# Changing a nanobody against a winged helix-turn-helix protein

Our target was a winged helix-turn-helix domain-containing protein from Pseudonocardia.

Target sequence: MGESGEQRRALTELLAIVGTSKAGDRLPAERRLAEQLGVSRSAVRHALRELSRHELIATRRQAGSFVTAPGPAAVPGAVTSRA

Starting nanobody, numbered sequentially along the chain: QVQLQESGGGLVQAGGSLRLSCAGSGRTSGILLLAWFRQAPGKEREFVSSISVVFGIPVYRDSVKGRFTIARDNAANAVYLQMNSLKPEDTAVYYCAARVRGDGGYYWGQGTQVTVSS

Backbone model:
């Protein structure tokens, strides 16, 4: 699999995690993703940068990458009521 | 901010097909990800499929791969779920959902019922 194919696979896996995760959930570590997918760490790092650039995740130095959380009182209406 | 309206649900025999539609309104320019979830009676809501706006990459739960296809309309704030080779276990209320820039959680539609009979 070429470098662009590795980057696409990493993006696809990360998008699956984002799609199924709750806001604020932590993503798997970069090294773990590279090992699990059989791709270079460079491809995973590229995918993480792309997701962060498009605000699907947030990365904190020394703490990892997270699915972005909602801002305070950001959900309009009652559709997502937890009660 | 974002409202989602599903349509296209109904009753269909096993092996049949349905196409669900989801139209977005309100502040739709910030949508980052569009998704379909489903919930059968007595079960938790489960992820079915998603498509990223910027990357155009579809994602599917394993049990629907090869049978379901998610697509965005290039000209509209709409997403579709083409469901082929339907099985009774696909019976559920299907929800459209969106992640929006600045908001980490999903905005949800009201749901559309899909019933697959044998």
């Amino acid at each position: 699999m070429g470098e662009s194919g590795e980057q696409r696979r990493a993006l696809t896996e990360l998008l699956a995690i984002v799609g199924t995760s709750k806001a604020g959930d932590r993503l798997p570590a970069e090294r773990r993703l590279a090992e699990q997918l059989g791709v270079s760490r460079s491809a995973v790092r590229h995918a993480l940068r792309e997701l962060s650039r498009h605000e699907l995740i947030a990365t904190r130095r020394q703490a990892g990458s997270f699915v972005t959380a909602p801002g305070p009182a950001a959900v309009p209406g009652a559709v997502t009521s937890r009660a | 901010q974002v409202q989602l309206q599903e349509s296209g649900g109904g009753l269909v025999q096993a092996g049949g097909s349905l196409r669900l539609s989801c139209a977005g309104s309100g502040r739709t320019s910030g949508i980052l990800l569009l998704a379909w979830f489903r919930q059968a009676p007595g079960k938790e809501r489960e992820f079915v499929s998603s498509i990223s706006v910027v990357f155009g990459i579809p994602v599917y739960r394993d049990s629907v791969k090869g049978r379901f296809t998610i697509a965005r309309d290039n000209a509209a704030n709409a997403v579709y779920l083409q469901m082929n080779s339907l099985k009774p276990e696909d019976t559920a209320v299907y929800y459209c959902a969106a992640r929006v820039r600045g908001d980490g959680g999903y905005y949800w539609g009201q749901g559309t019922q899909v019933t697959v009979s044998s």

Every structure and outcome here was computed, and none comes from a binding measurement.

## Step 1: R99K

With R99K, the predicted change in binding was an increase. In the binder's CDR3, arginine had hydrogen-bonded to the target backbone at V18 and S21. Lysine kept those bonds and also nestled against V18.

The pose shifted too. Binder D103 met target P70, G104 formed a backbone hydrogen bond with target T68, and Y106 settled against target G19, while framework W108 left target V79. The slimmer lysine may have let the loop seat better. We carried it forward.

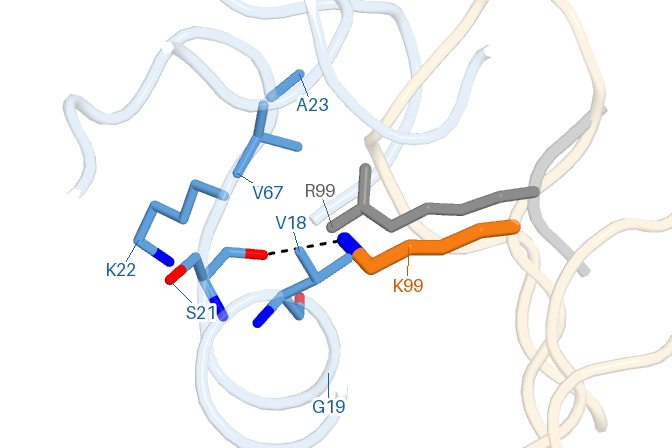
R99K beside target V18, S21 and V67, with the old side chain gray, the new one orange and target residues blue. Only one of the repeated predictions is pictured each time, with dashes for its possible hydrogen bonds; the text goes by what most predictions agree on, which may be fewer bonds.

## Step 2: D103E

For the D103E variant, predicted binding strength shrank sharply. This CDR3 aspartate had rested on target P70, whereas glutamate only grazed T68. The binder also lost the hydrogen bonds from K99 to target S21 and from G104 to target T68, so the longer side chain seems to have unsettled the loop. We kept the step 1 design.

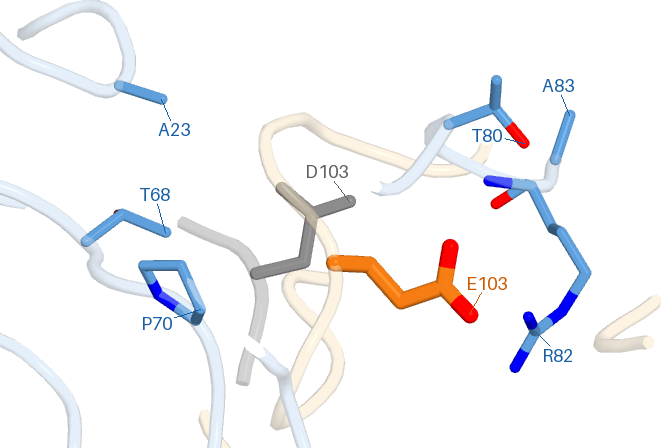
D103E near target A23, T68 and P70.

## Step 3: R101L and G102D

Let's talk about R101L with G102D. The pair badly hurt predicted binding, leaving no reliable pose. In CDR3, R101 had formed a salt bridge with target E55, and G102 lay close by. Removing a positive charge and adding a negative one beside that glutamate was plausibly unfavorable, though we couldn't separate the effects. We kept neither.

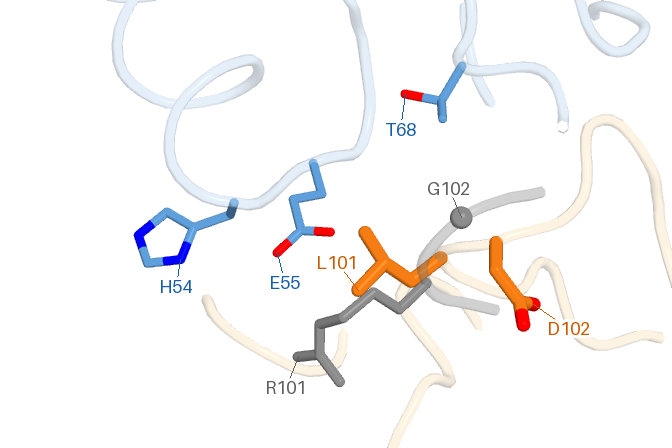
R101L and G102D laid onto the earlier pose, near target H54, E55 and T68.

## Step 4: V54N, D103E and G105D

The predicted consequence of V54N, D103E and G105D was stronger binding. In CDR2, valine had simply leaned on target H54, and asparagine added a hydrogen bond. In CDR3, G105 had only brushed target A23 and T80, while aspartate lay against A23 and hydrogen-bonded to its backbone. Binder E103 skimmed target T68 and P70, and framework F47 lost target G19.

Notice that D103E alone had been very costly. The new hydrogen bonds may have compensated, but no single change can take the credit. Together, all three gave us the best design so far.

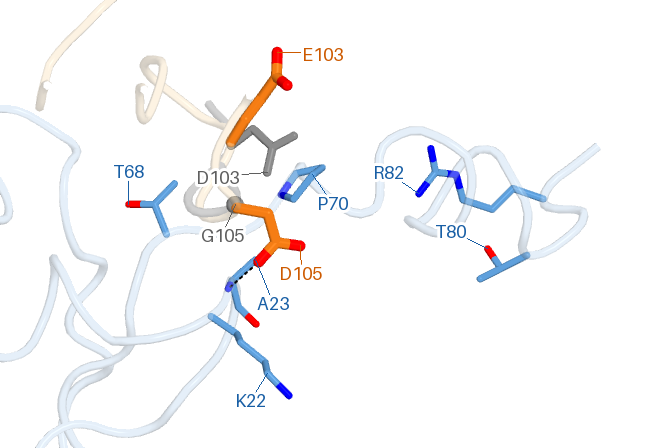
D103E and G105D near target K22, A23, T68 and P70.

## Step 5: K99E

Predicted affinity after K99E was greatly reduced, with no dependable pose. The binder's lysine had touched target V18 and hydrogen-bonded to the S21 backbone. Glutamate cannot donate such a bond and would probably repel backbone oxygens. Lysine stayed.

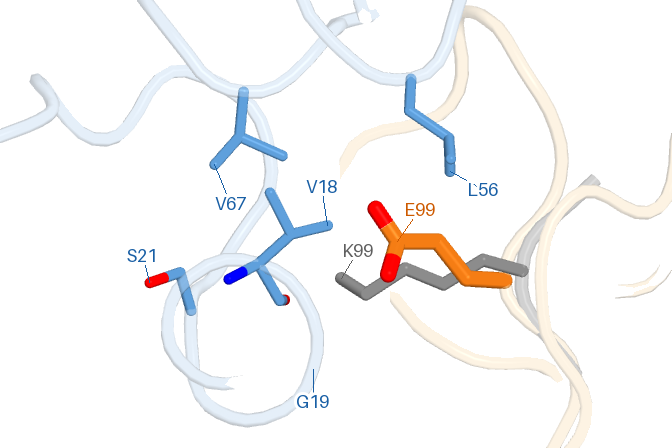
K99E laid onto the earlier pose, near target V18, G19 and S21.

## Step 6: L33S, G102N and D105S

With L33S, G102N and D105S, the predicted change in binding was a large decrease, and the pose became uncertain. Binder L33, in CDR1, had lightly touched target V18, G19 and L56, and G102 had skimmed the target around E55 and T68. Serine at binder position 105 may have been too short to reach target A23 as aspartate had, but any of the three could have been responsible. None went forward.

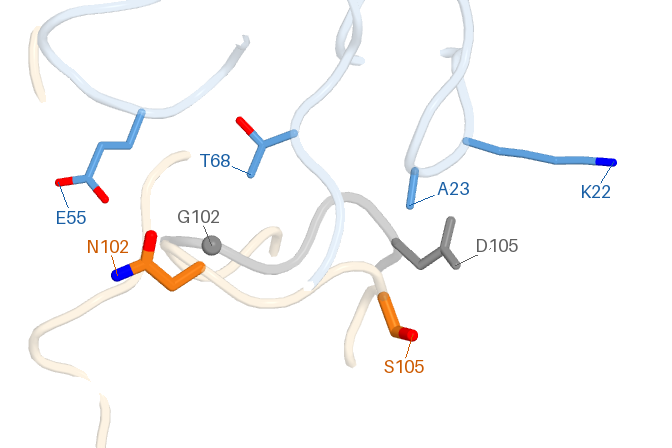
G102N and D105S laid onto the earlier pose, near target A23, E55 and T68.

## Step 7: P58S

For the P58S variant, predicted binding strength held about level. This CDR2 proline had only grazed target T12, and serine found no lasting contact. Elsewhere, binder G102 gained a backbone hydrogen bond with target E55, while L32 lost its contact with E55 and R101 its salt bridge. Binder V59 also left target L15. These shifts may have balanced out, and we stayed with the step 4 design.

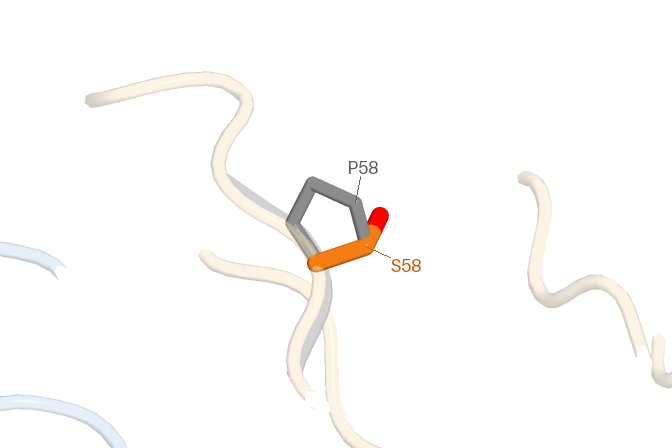
P58S, with no target residue close enough to be drawn.

## Step 8: R101W

Now consider R101W. It severely hurt predicted binding, and no trustworthy pose emerged. The binder's arginine had lain against target E55 and paired with its charge. Tryptophan, neutral and rigid, probably suited that acidic spot poorly. We kept arginine.

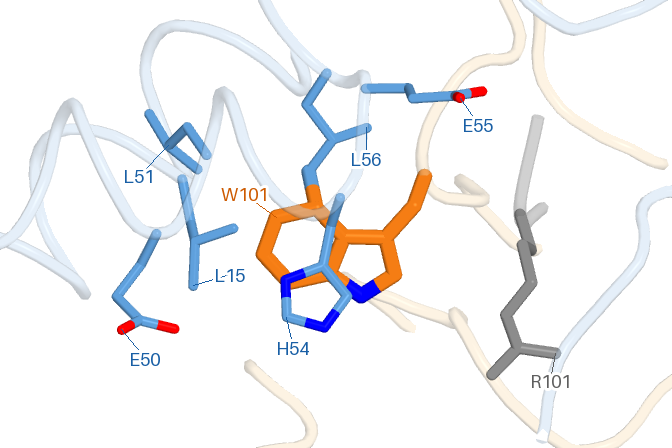
R101W near target H54, E55 and L56.

## Step 9: K99L, R101M and G102H

The predicted consequence of K99L, R101M and G102H was much weaker binding, without a reliable pose. Leucine could not supply lysine's hydrogen bond to target S21, methionine could not form arginine's salt bridge with target E55, and histidine added bulk in place of glycine. Losing both positive charges was a plausible cause, though not an isolated one. We dropped all three.

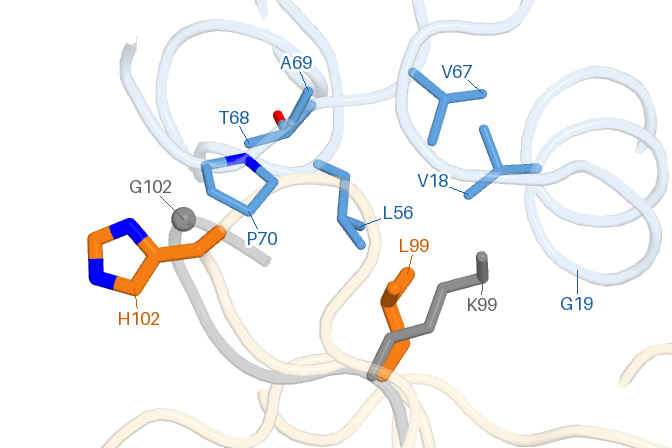
K99L and G102H laid onto the earlier pose, near target V18, G19, V67 and T68.

## Step 10: V59W

Predicted affinity after V59W fell steeply, and the binder could not be placed with confidence. This CDR2 valine had sat against L15 and A16 on a target helix. Tryptophan is hydrophobic too, but was probably too large for the space. Valine stayed.

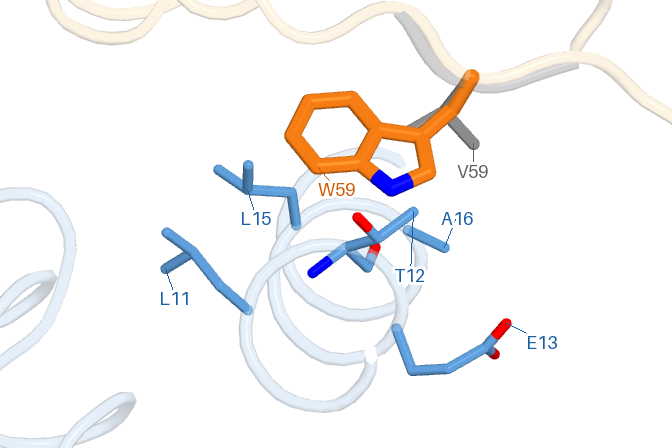
V59W laid onto the earlier pose, near target T12, L15 and A16.

## Step 11: L32N and P58E

With L32N and P58E, the predicted change in binding was an increase. In CDR1, leucine had rested on target E55 and L56. Asparagine kept L56 and hydrogen-bonded to the backbone of target H54. Binder E58 made no persistent contact.

As with P58S, binder G102 gained its backbone bond to target E55, R101 lost its salt bridge, and V59 left target L15. Those shifts had brought no gain earlier, which hints at a benefit from asparagine, although it was never tested alone. The pair went forward in the new best design so far.

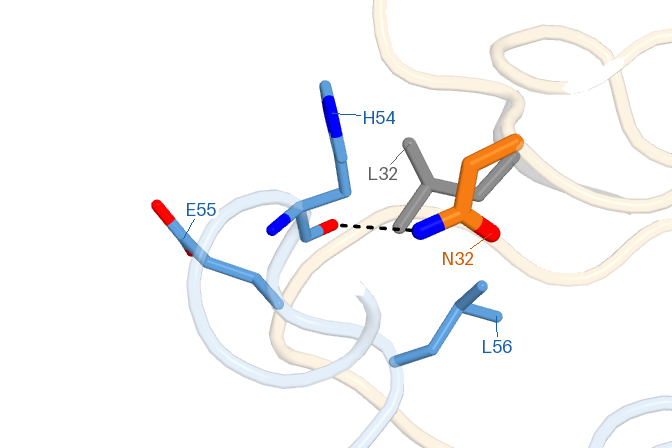
L32N beside target H54, E55 and L56.

## Step 12: N54D, E103S and G104D

For the variant with N54D, E103S and G104D, predicted binding strength dropped greatly, and no pose was convincing. Binder N54 had hydrogen-bonded to target H54, and aspartate lacks its donor group. Binder E103 and G104 had only skimmed the target around A23 and T68, where a side chain at 104 may have caused crowding. We couldn't assign the loss to one change, and kept none.

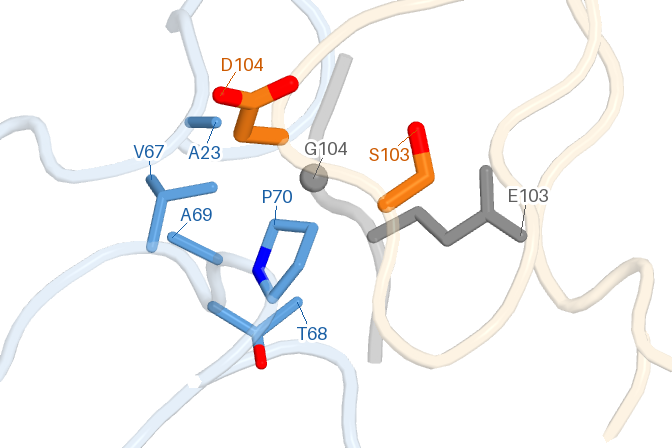
G104D and E103S laid onto the earlier pose, near target A23, V67, T68 and P70.

## Step 13: G104T

Let's turn to G104T. It greatly hurt predicted binding and left the pose unresolved. This CDR3 glycine had lain close to target S21, K22, A23, V67 and T68. Its contacts were light, so it may have mattered by taking little room or allowing a tight backbone turn. That would fit the G104D variant too. We kept glycine.

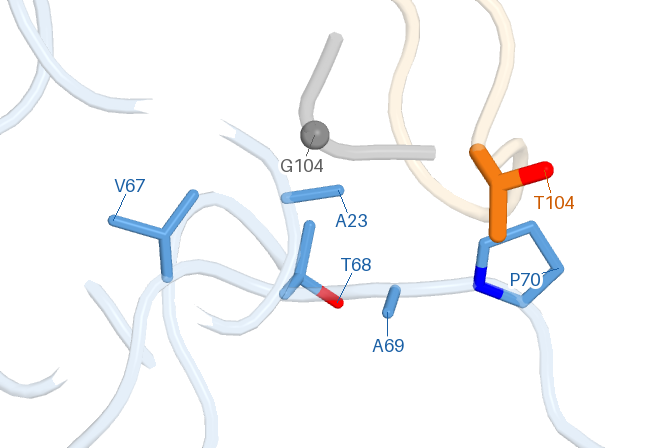
G104T laid onto the earlier pose, near target A23, V67 and T68.

## Step 14: D105E and Y106F

The predicted consequence of D105E with Y106F was far weaker binding, with no credible pose. In CDR3, D105 had hydrogen-bonded to the target backbone at A23, and Y106 at G19. Glutamate lengthened one side chain and phenylalanine removed the other's hydroxyl, so both bonds may have suffered. Neither change was retained.

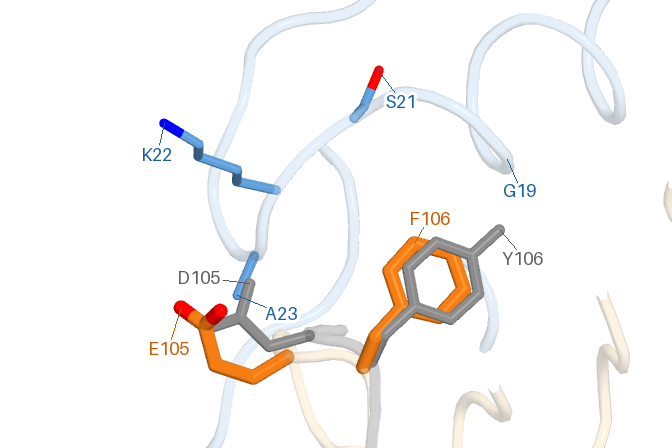
Y106F and D105E laid onto the earlier pose, near target G19, K22 and A23.

## Step 15: S52I, N54H and R101H

Predicted affinity after S52I, N54H and R101H was sharply reduced, and the pose was unreliable. The binder's small S52, in CDR2, had fitted against target L15, N54 had bonded to target H54, and R101 had still rested on target E55. Crowding in CDR2 or the loss of arginine's reach and charge could each explain it. We discarded the set.

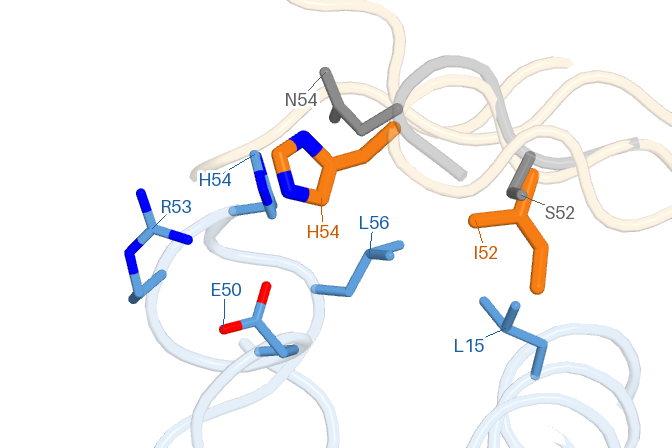
S52I and N54H laid onto the earlier pose, near target L15, E50 and H54.

## Step 16: N54Y and G102W

With N54Y and G102W, the predicted change in binding was a decrease, though a pose survived. Tyrosine touched target H54 but lost asparagine's hydrogen bond. Tryptophan kept glycine's backbone bond to target E55 and also leaned on that residue. Binder R101 regained its salt bridge, and V59 its contact with target L15.

So added contacts did not guarantee a better design. The lost hydrogen bond may have mattered more, but the pair cannot settle that. We stayed with step 11.

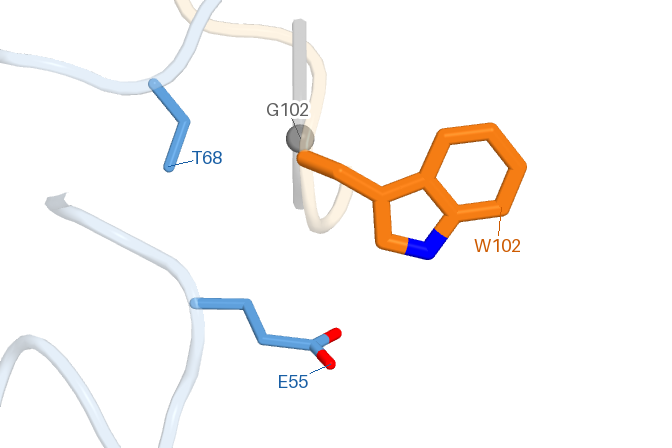
G102W beside target E55 and T68.

## Step 17: D105S and Y106F

For the variant with D105S and Y106F, predicted binding strength shrank greatly, leaving no dependable pose. Serine shortened the side chain that had reached target A23, and phenylalanine could not make tyrosine's hydrogen bond to target G19. Both variants with Y106F fared badly, but both also replaced D105, so the effects remained entangled. We kept neither change.

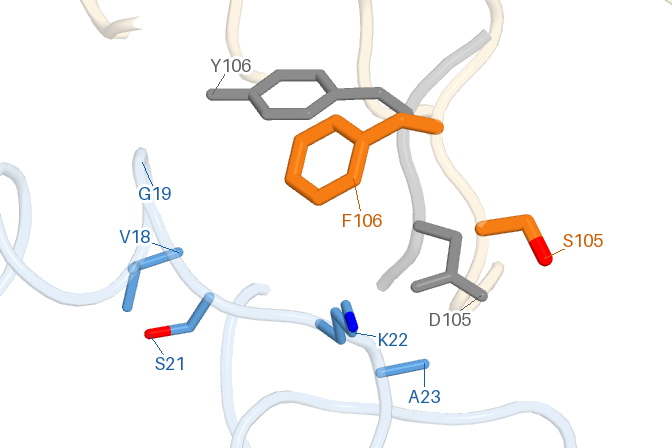
Y106F and D105S laid onto the earlier pose, near target G19, S21 and A23.

## What this target wants from a binder

The best design overall came from step 11, carrying L32N, V54N, P58E, R99K, D103E and G105D. It was predicted to bind far better than the start, with a confidently modelled interface.

Final nanobody: QVQLQESGGGLVQAGGSLRLSCAGSGRTSGINLLAWFRQAPGKEREFVSSISVNFGIEVYRDSVKGRFTIARDNAANAVYLQMNSLKPEDTAVYYCAAKVRGEGDYYWGQGTQVTVSS

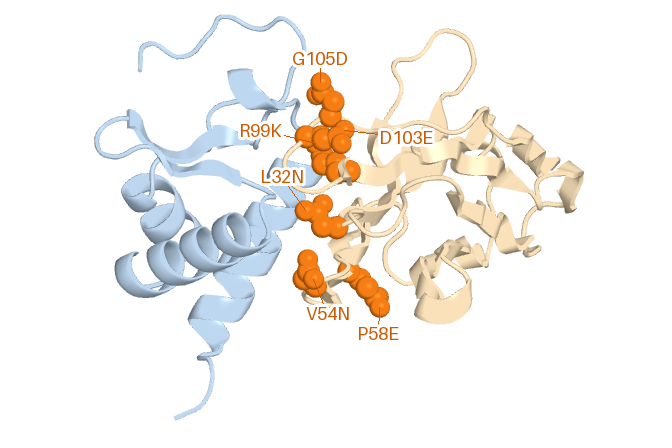
The final complex, with the target pale blue, the binder pale orange and side chains that differ from the start as orange spheres.

The predictions favored a binder whose CDR3 hydrogen-bonded to the target's backbone: lysine at 99 for V18 and S21, aspartate at 105 for A23, and tyrosine at 106 for G19. They also favored arginine at 101 beside target E55, even though the final model lacked the salt bridge. Asparagines at binder positions 32 and 54 suited the region around target H54, though both arrived with other changes.

The hydrophobic contacts came largely from CDR2. Binder F55 covered target L11, E50, L51 and H54, and I57 covered R8, L11, T12 and L15, while compact S52 and V59 fitted against L15 and A16. Framework F47 rested on target T20. Positions 47, 55 and 57 were never varied, so their preferences remained untested, while position 58 tolerated polar replacements.

The predictions argued against a negative charge at binder position 99, tryptophan at 59 or 101, giving up glycine at 104, and replacing D105 and Y106 together. They also urged caution at 103, where glutamate was costly alone yet belonged to a favorable combination.